The target is an MmcB family DNA repair protein from Phascolarctobacterium faecium.

Target sequence: MTEVEIQKRIAYQFGLINGNIVLPNVFLPAGRCGQYEADLLYITPKRYCTEIEIKISMADFKADLKKKIYHTSDIVRNFYYAFPHELYQENSTEINQILSDSDAGIMAVKDFQGRCVRILRDPKPRRHIEPIKEQKLYDLLRIGCMKWYTANRM

Starting minibinder sequence: GSDEMTAEELKEKLKKIIEKIGKELGVDPEDVEQVIEDAFIMVDDAARNHDDEDEEERKKRMKKISKIFLKVLIPKFKADLLEAKAKRQ

A model of the two together, with the target as the first chain:
């Protein structure tokens, strides 16, 4: 599965079915002046934010762990890694060992029969993180709406 | 009685519907079971408690979720069954 296909399947289940706002490829604040691009951000009706990082290979996953600023945004209450189902099955022992001390949740995304997202481990929430304010929600929604325009560049 | 449905009640109703459609379409029982298992995963995910959700909010949300599964998603489960049957041929 490609990263875009995984994004779409997560958005289907968490957005369409579960009623969250789901945004792909959005920049999030990190530290005083930093930022990084999240693969997916979803926002609950009470304005709590969850970040999802998609890894399609073990090499990409291990490289991600070395980046100091990534996945540290102070607006993100919950964080998941998402893997293709087959990648997780083949590497589950190593993935769980690497993440044993991490607060990250784990998702497996299935490409066939049901196209379901399976939550394999719940994240430990960053409980100090407040819901985003309504103006920030509006700003994120505006960015999300404009992605339709960018996707239809004809 | 209550108008809302528990996650377990929703799962049982979905199981019966998926089994009926699978039988009508001639889908292998093992594949029917897989589609049911996937539907159960989706119900459990949708039914997950949110940190700030009180009981009244949860009941209201479960009512909406049940409507989506029973009224909107049945064609999806039928398509999954047909896909499974086609893969065996």
């Amino acid at each position: 599965m490609t990263e875009v296909e995984i994004q779409k399947r997560i958005a289907y289940q968490f957005g369409l079915i579960n009623g969250n706002i789901v945004l792909p490829n959005v920049f999030l604040p990190a530290g005083r002046c930093g930022q990084y691009e999240a693969d997916l951000l979803y926002i609950t009706p009470k304005r709590y934010c969850t970040e999802i990082e998609i890894k399609i290979s073990m090499a990409d996953f291990k490289a991600d762990l070395k980046k100091k600023i990534y996945h540290t945004s102070d607006i993100v209450r919950n964080f998941y890694y998402a893997f293709p189902h087959e990648l997780y099955q083949e590497n589950s022992t190593e993935i769980n060992q690497i993440l044993s001390d991490s607060d990250a949740g784990i998702m497996a995304v299935k490409d066939f029969q049901g196209r379901c997202v399976r939550i394999l481990r719940d994240p430990k929430p960053r409980r100090h993180i407040e819901p985003i304010k309504e103006q920030k929600l509006y700003d994120l929604l505006r960015i999300g709406c404009m992605k339709w325009y960018t996707a239809n560049r004809m | 009685g209550s108008d809302e449905m528990t996650a377990e009640e929703l799962k049982e109703k979905l199981k019966k519907i998926i089994e009926k459609i699978g039988k009508e379409l001639g889908v292998d029982p093992e594949d029917v079971e897989q589609v049911i298992e996937d539907a159960f995963i989706m119900v459990d995910d949708a039914a997950r408690n949110h940190d700030d959700e009180d009981e009244e909010e949860r009941k209201k949300r479960m009512k909406k979720i049940s409507k989506i599964f029973l009224k909107v998603l049945i064609p999806k489960f039928k398509a999954d069954l047909l896909e499974a049957k086609a893969k065996r041929q």

All structures here are models, and every outcome is a computed prediction, not a measurement.

What happens when the binder takes Q34->H and E57->Q together? Q34, in helix 2, grazes target K110 and Q113, while E57, in helix 3, forms a salt bridge with target K46.

The pair is predicted to be harmful, and the starting sequence remains the working design. The variant has no reliable modelled placement on the target. Losing the charge beside K46 may matter, but this round cannot separate the two substitutions.

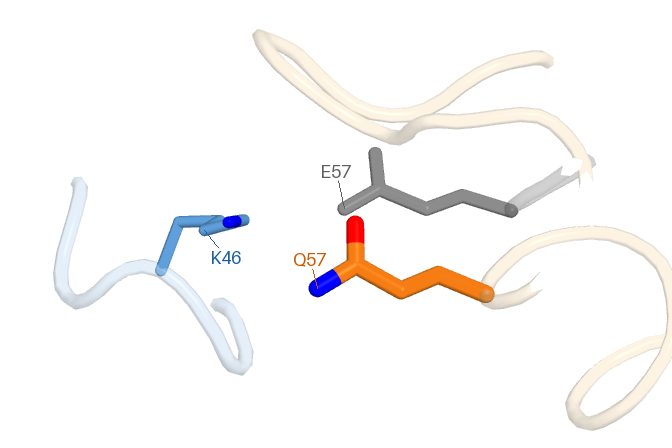
E57->Q beside target K46, with the old side chain in gray, the new one in orange and target residues in blue. Only one of the repeated predictions is pictured each time, with dashes for its possible hydrogen bonds; the text goes by what most predictions agree on, which may be fewer bonds.

How does the binder respond to M42->I with A84->I? M42, in helix 2, rests against target C116, and A84, in helix 3, against target Q113.

Predicted binding is about the same, so neither is kept. I42 packs against target Q13 and C116, while I84 only brushes F112 and Q113. Binder E83 and K87 reach target F112, but binder K76 loses its hydrogen bond to the G114 backbone. These gains and losses may cancel.

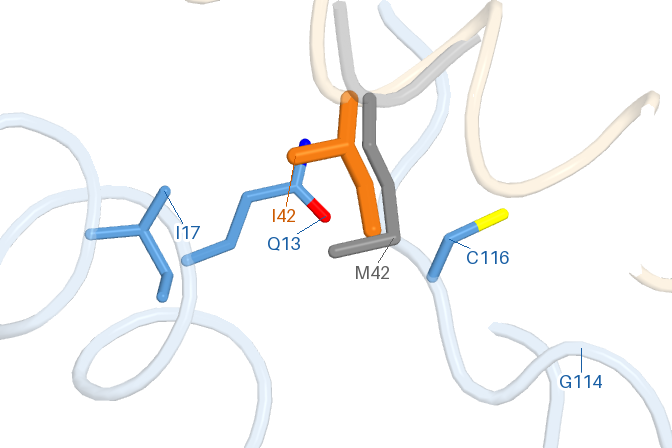
M42->I among target Q13, I17, G114 and C116.

What does R48->K do? This binder loop arginine lies against target I119 and pairs with target D122.

The substitution is predicted to be harmless, but offers no advantage and is set aside. K48 keeps the salt bridge and gives up the I119 contact, while binder K87 meets target F112. Either positive side chain appears able to serve D122.

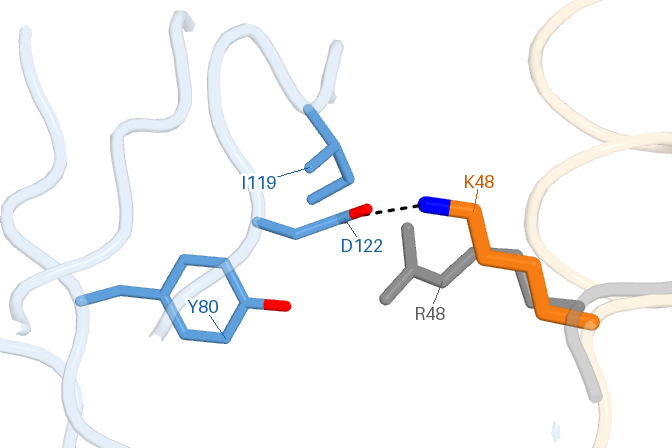
R48->K near target Y80, I119 and D122.

Suppose helix 2 receives D38->Q and I41->N. D38 forms a salt bridge with target K110 and sits against G114 and C116, and I41 covers target C116 and R118.

The variant is expected to be a weaker binder and is dropped. Its position on the target becomes uncertain. One substitution removes a charge and the other makes a hydrophobic contact polar, so either or both could be responsible.

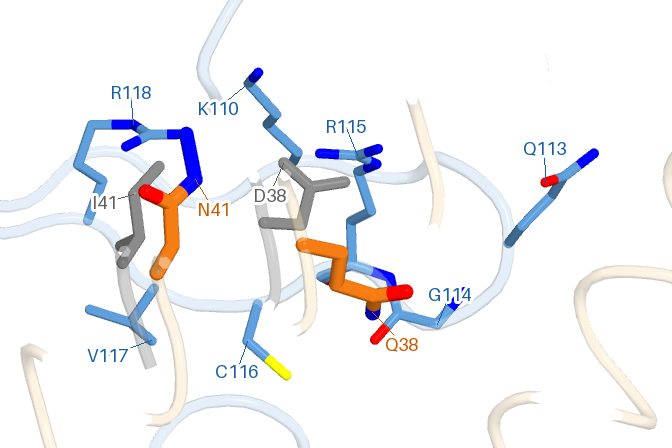
D38->Q and I41->N with target K110 and the stretch from Q113 to R118.

What follows from M42->Q together with K76->P? M42 touches target C116. K76, in helix 3, lies along target Y12 and hydrogen bonds to the backbone of target G114.

This combination is computed to be unfavorable and is discarded. No dependable bound arrangement emerges. Proline lacks the lysine's reach and tends to disrupt helices, which makes it a plausible culprit, though the polar glutamine may contribute.

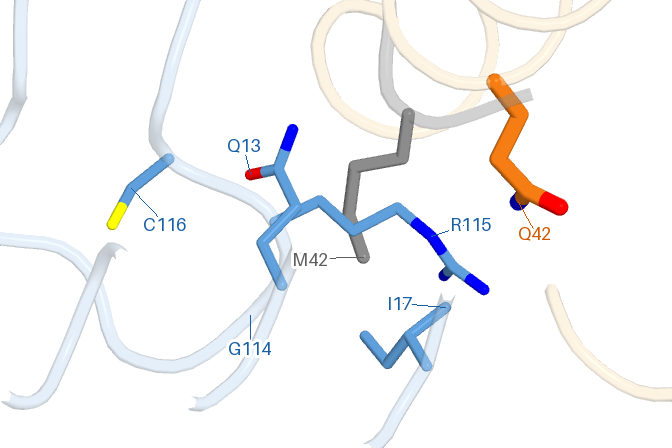
M42->Q near target Q13, I17, G114, R115 and C116.

How does R48->A compare with the working design, whose arginine contacts target I119 and D122?

Alanine is predicted to diminish binding, so R48 stays. The model cannot place this variant with confidence. Since lysine is tolerated and alanine is not, the position probably needs a long, positive side chain that can reach D122.

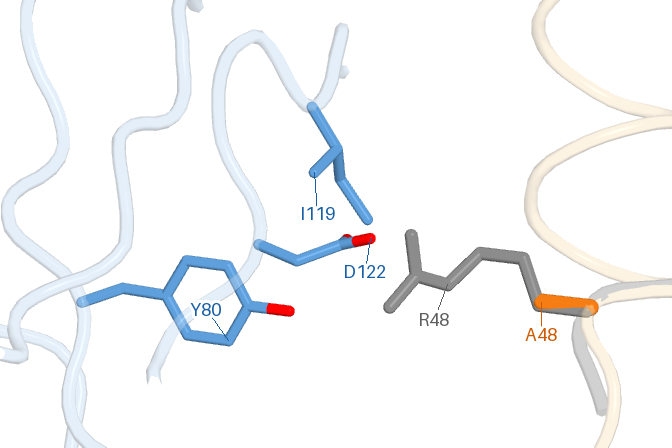
R48->A laid onto the earlier design's pose, with target Y80, I119 and D122.

What is the effect of E57->Q alone, at the glutamate that pairs with target K46?

It is predicted to be harmful and is not adopted. The bound geometry is again unresolved, so the first round's setback does not require Q34->H. Glutamine has nearly the shape of glutamate, and it likely gives up the charge attraction without supplying anything in exchange.

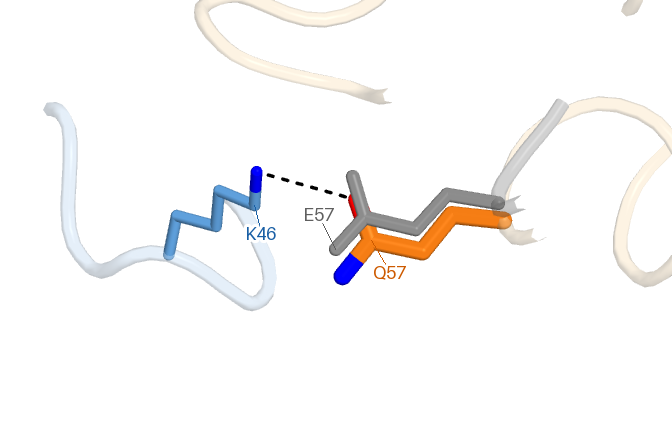
E57->Q next to target K46.

What if the binder loop takes H50->W and D52->G? H50 has no consistent partner on the target. D52 makes a backbone hydrogen bond with target K46 and also hydrogen bonds to target Y48.

Together they are predicted to boost binding, and both enter the working design. W50 settles against target F14, N18 and Y42, G52 only skims K46 and Y48, and binder D51 gains a hydrogen bond to target N78. The large indole may bury previously unused surface, and glycine may let the loop adjust, but their separate contributions are unknown.

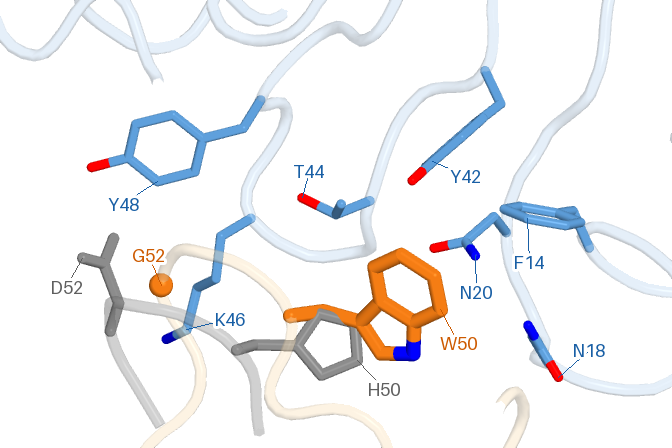
H50->W and D52->G with target F14, N18, N20, Y42, T44, K46 and Y48.

How does L73->Q fare in helix 3, where the leucine now packs against target Y12 and I17?

The result is expected to be a weaker binder, and leucine is retained. Q73 finds no lasting contact and the binder shifts on the target. Binder M42 picks up target R115 and binder W50 picks up T50 and N78, while the binder's D38 loses G114 and its D51 loses N78. In this setting, glutamine seems to surrender hydrophobic packing without finding a polar partner.

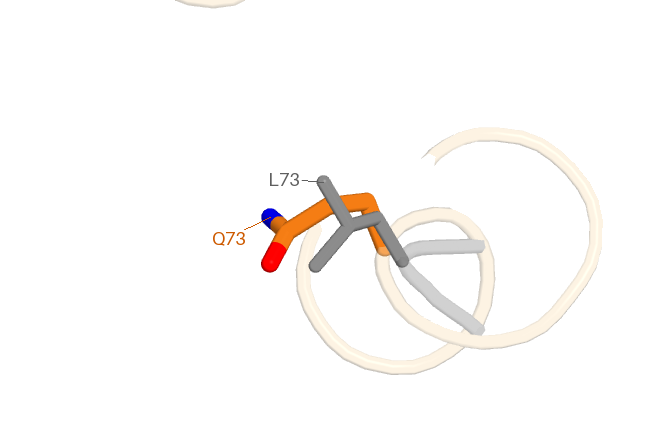
L73->Q with the old binder laid onto the new pose, where no target residue is near enough to be drawn.

What comes of D45->N in helix 2? The aspartate hydrogen bonds to target Q13 and N18 and lies against Q13 and F14.

Asparagine is computed to be favorable and is carried forward. N45 still touches and hydrogen bonds to Q13, and it adds a hydrogen bond to the backbone of target V117. The backbone of binder M42 now bonds to Q13 as well. An amide can both donate and accept hydrogen bonds, which probably suits these uncharged neighbors better than a carboxylate does.

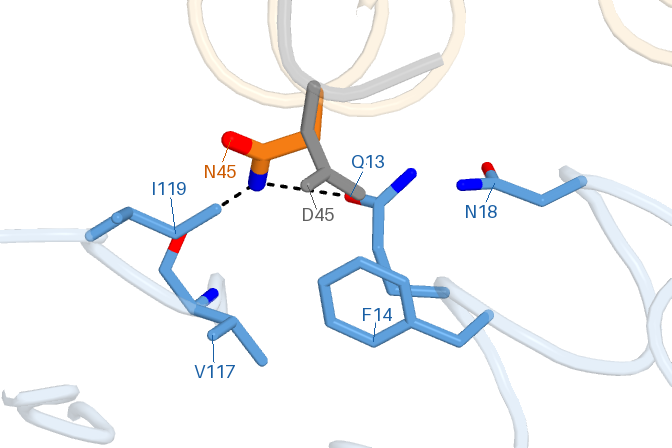
D45->N among target Q13, F14, N18, V117 and I119.

What about D31->S, at a helix 2 position that just grazes target Q113?

Predicted binding is essentially unchanged, and D31 remains. Serine makes the same glancing contact, suggesting that little depends on this side chain at the rim of the interface.

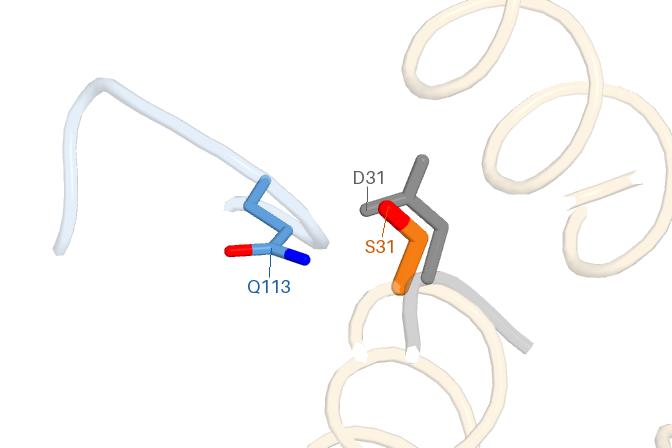
D31->S beside target Q113.

How does the design take F69->Y, where the helix 3 phenylalanine rests on target I17?

The substitution is predicted to diminish binding and is rejected. Y69 still rests on I17, so the contacts do not explain the difference. One possibility is that the added hydroxyl is costly to bury without a hydrogen bond partner.

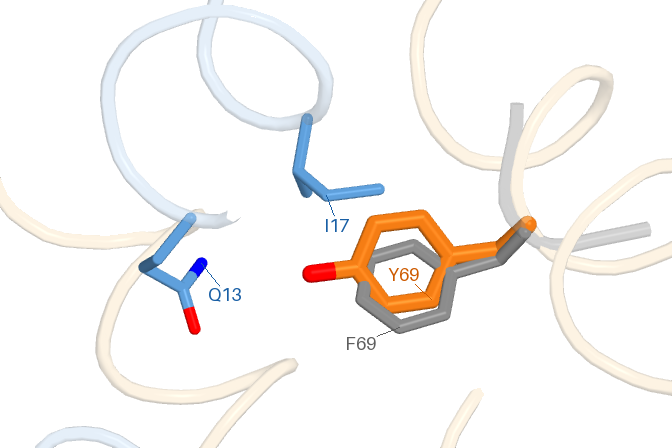
F69->Y near target Q13 and I17.

What does L73->Q do now that the working design contains N45? Here the leucine touches target I17.

This time it is predicted to be helpful, and Q73 joins the working design. The glutamine lies against target Y12 and hydrogen bonds to it, while binder D80 gains a salt bridge with target R115. D45->N is the only sequence difference from the earlier attempt, so it may seat the binder in a way that lets Q73 find a partner. A substitution's value can depend on the rest of the design.

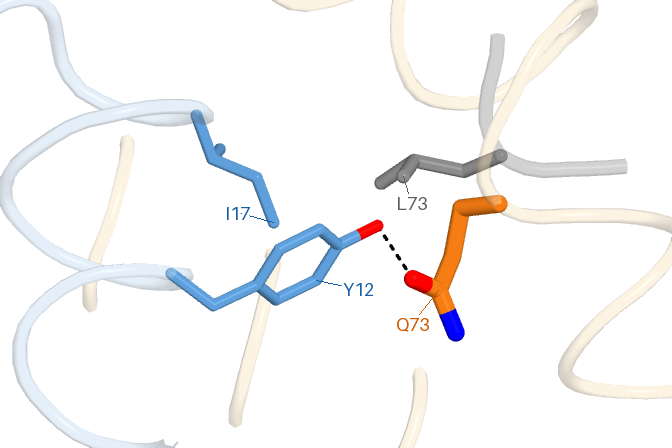
L73->Q with target Y12 and I17.

What results from M42->D combined with K87->V? M42 now touches target Y12 and makes a backbone hydrogen bond with Q13, and K87, in helix 3, lies against target F112.

The variant is expected to be a much weaker binder and is abandoned. D42 keeps the backbone bond and forms a salt bridge with target R115, but V87 has no persistent contact. Binder D38 and N45 lose their hydrogen bonds to target G114 and Q13, respectively. Burying a charge at position 42 may outweigh the new salt bridge, although the loss of the F112 contact could share the blame.

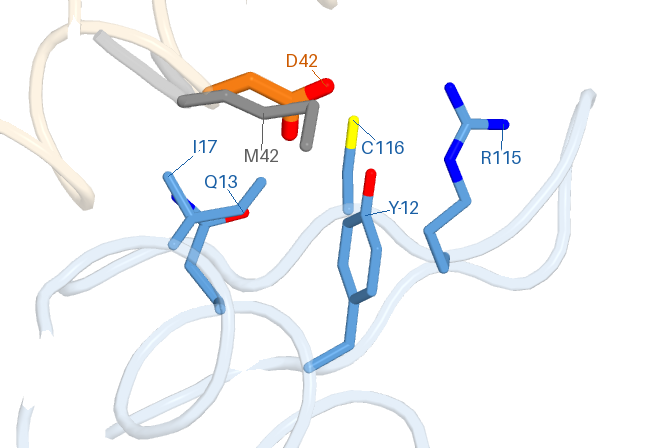
M42->D among target Y12, Q13, I17, R115 and C116.

How does R48->K behave in the current working design, where the arginine still meets target I119 and D122?

It is again predicted to be harmless, with no gain, so arginine is kept. K48 preserves both contacts, supporting the idea that charge and reach count for more here than arginine's particular shape.

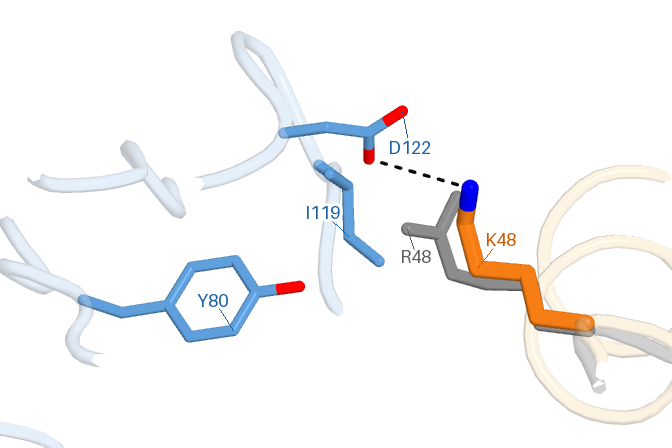
R48->K alongside target Y80, I119 and D122.

What happens with E57->W, at the helix 3 glutamate that forms a salt bridge with target K46?

Tryptophan is predicted to boost binding and is adopted. W57 gives up the salt bridge and lies against target G19 and P45. Nearby, binder W50 trades target T44 and P45 for F14 and I119, binder D51 reaches P125, and binder R48 leaves I119. Glycine and proline offer surfaces that suit a flat ring, so packing likely repays the lost charge in a way glutamine could not, though glutamine was tried in an earlier background.

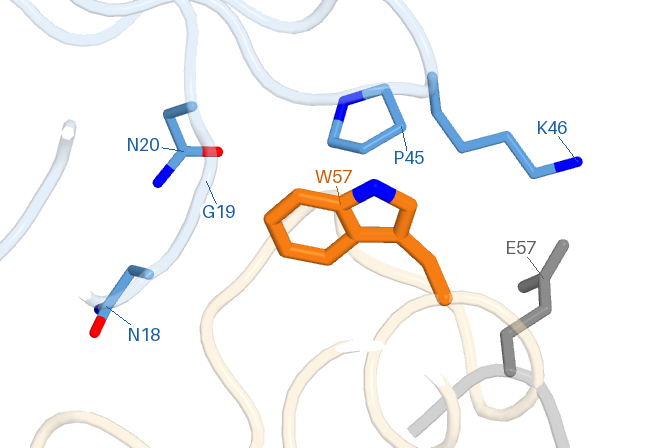
E57->W with target N18, G19, N20, P45 and K46.

What does M42->Y bring? The methionine packs against target C116, and its backbone hydrogen bonds to target Q13.

Tyrosine is computed to be strongly unfavorable, so M42 stays. The new ring touches target Y12, I17, G114 and C116 and hydrogen bonds to the backbones of G114 and R115. These added contacts do not account for the outcome. A bulky, rigid side chain may crowd a site that accommodates methionine or isoleucine.

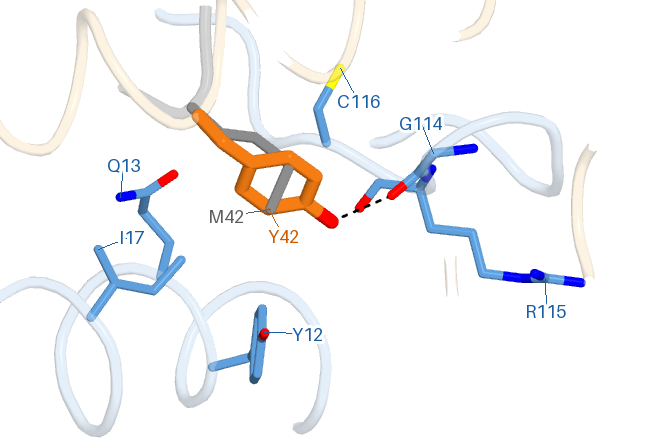
M42->Y among target Y12, Q13, I17, G114, R115 and C116.

The best design overall carries D45->N, H50->W, D52->G, E57->W and L73->Q. It is expected to be a much stronger binder than the starting sequence, and its interface is modelled with confidence.

Final sequence: GSDEMTAEELKEKLKKIIEKIGKELGVDPEDVEQVIEDAFIMVDNAARNWDGEDEEWRKKRMKKISKIFLKVQIPKFKADLLEAKAKRQ

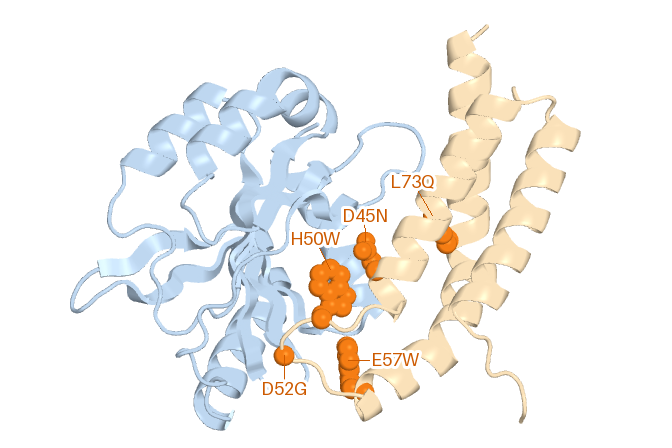
The whole final complex, with the target in pale blue, the binder in pale orange and the side chains that differ from the start as orange spheres.

Along helix 2, the predictions favor an acidic residue at binder position 38, facing target K110 and R118, and a hydrophobic one at 41 against C116 and R118, though these were only changed together. Position 42 appears to need a moderately sized nonpolar side chain. Position 45 favors a neutral amide that can bond to the target's V117 backbone.

In the binder loop, they favor arginine or lysine at 48 for target D122, and tryptophan at 50, paired with glycine at 52, against target F14 and I119. In helix 3, they favor tryptophan at 57 over target G19 and P45, phenylalanine at 69 on I17, and glutamine at 73 beside Y12 once N45 is present. Binder D80 and E83 also pair with target R115 in the final model, but neither was varied.

The predictions argue against tyrosine at binder positions 42 or 69, alanine at 48, and removing the charge at 57 without replacing it with packing. Polar or charged residues at 42, proline at 76 and valine at 87 are also suspect, although they appeared only in paired substitutions.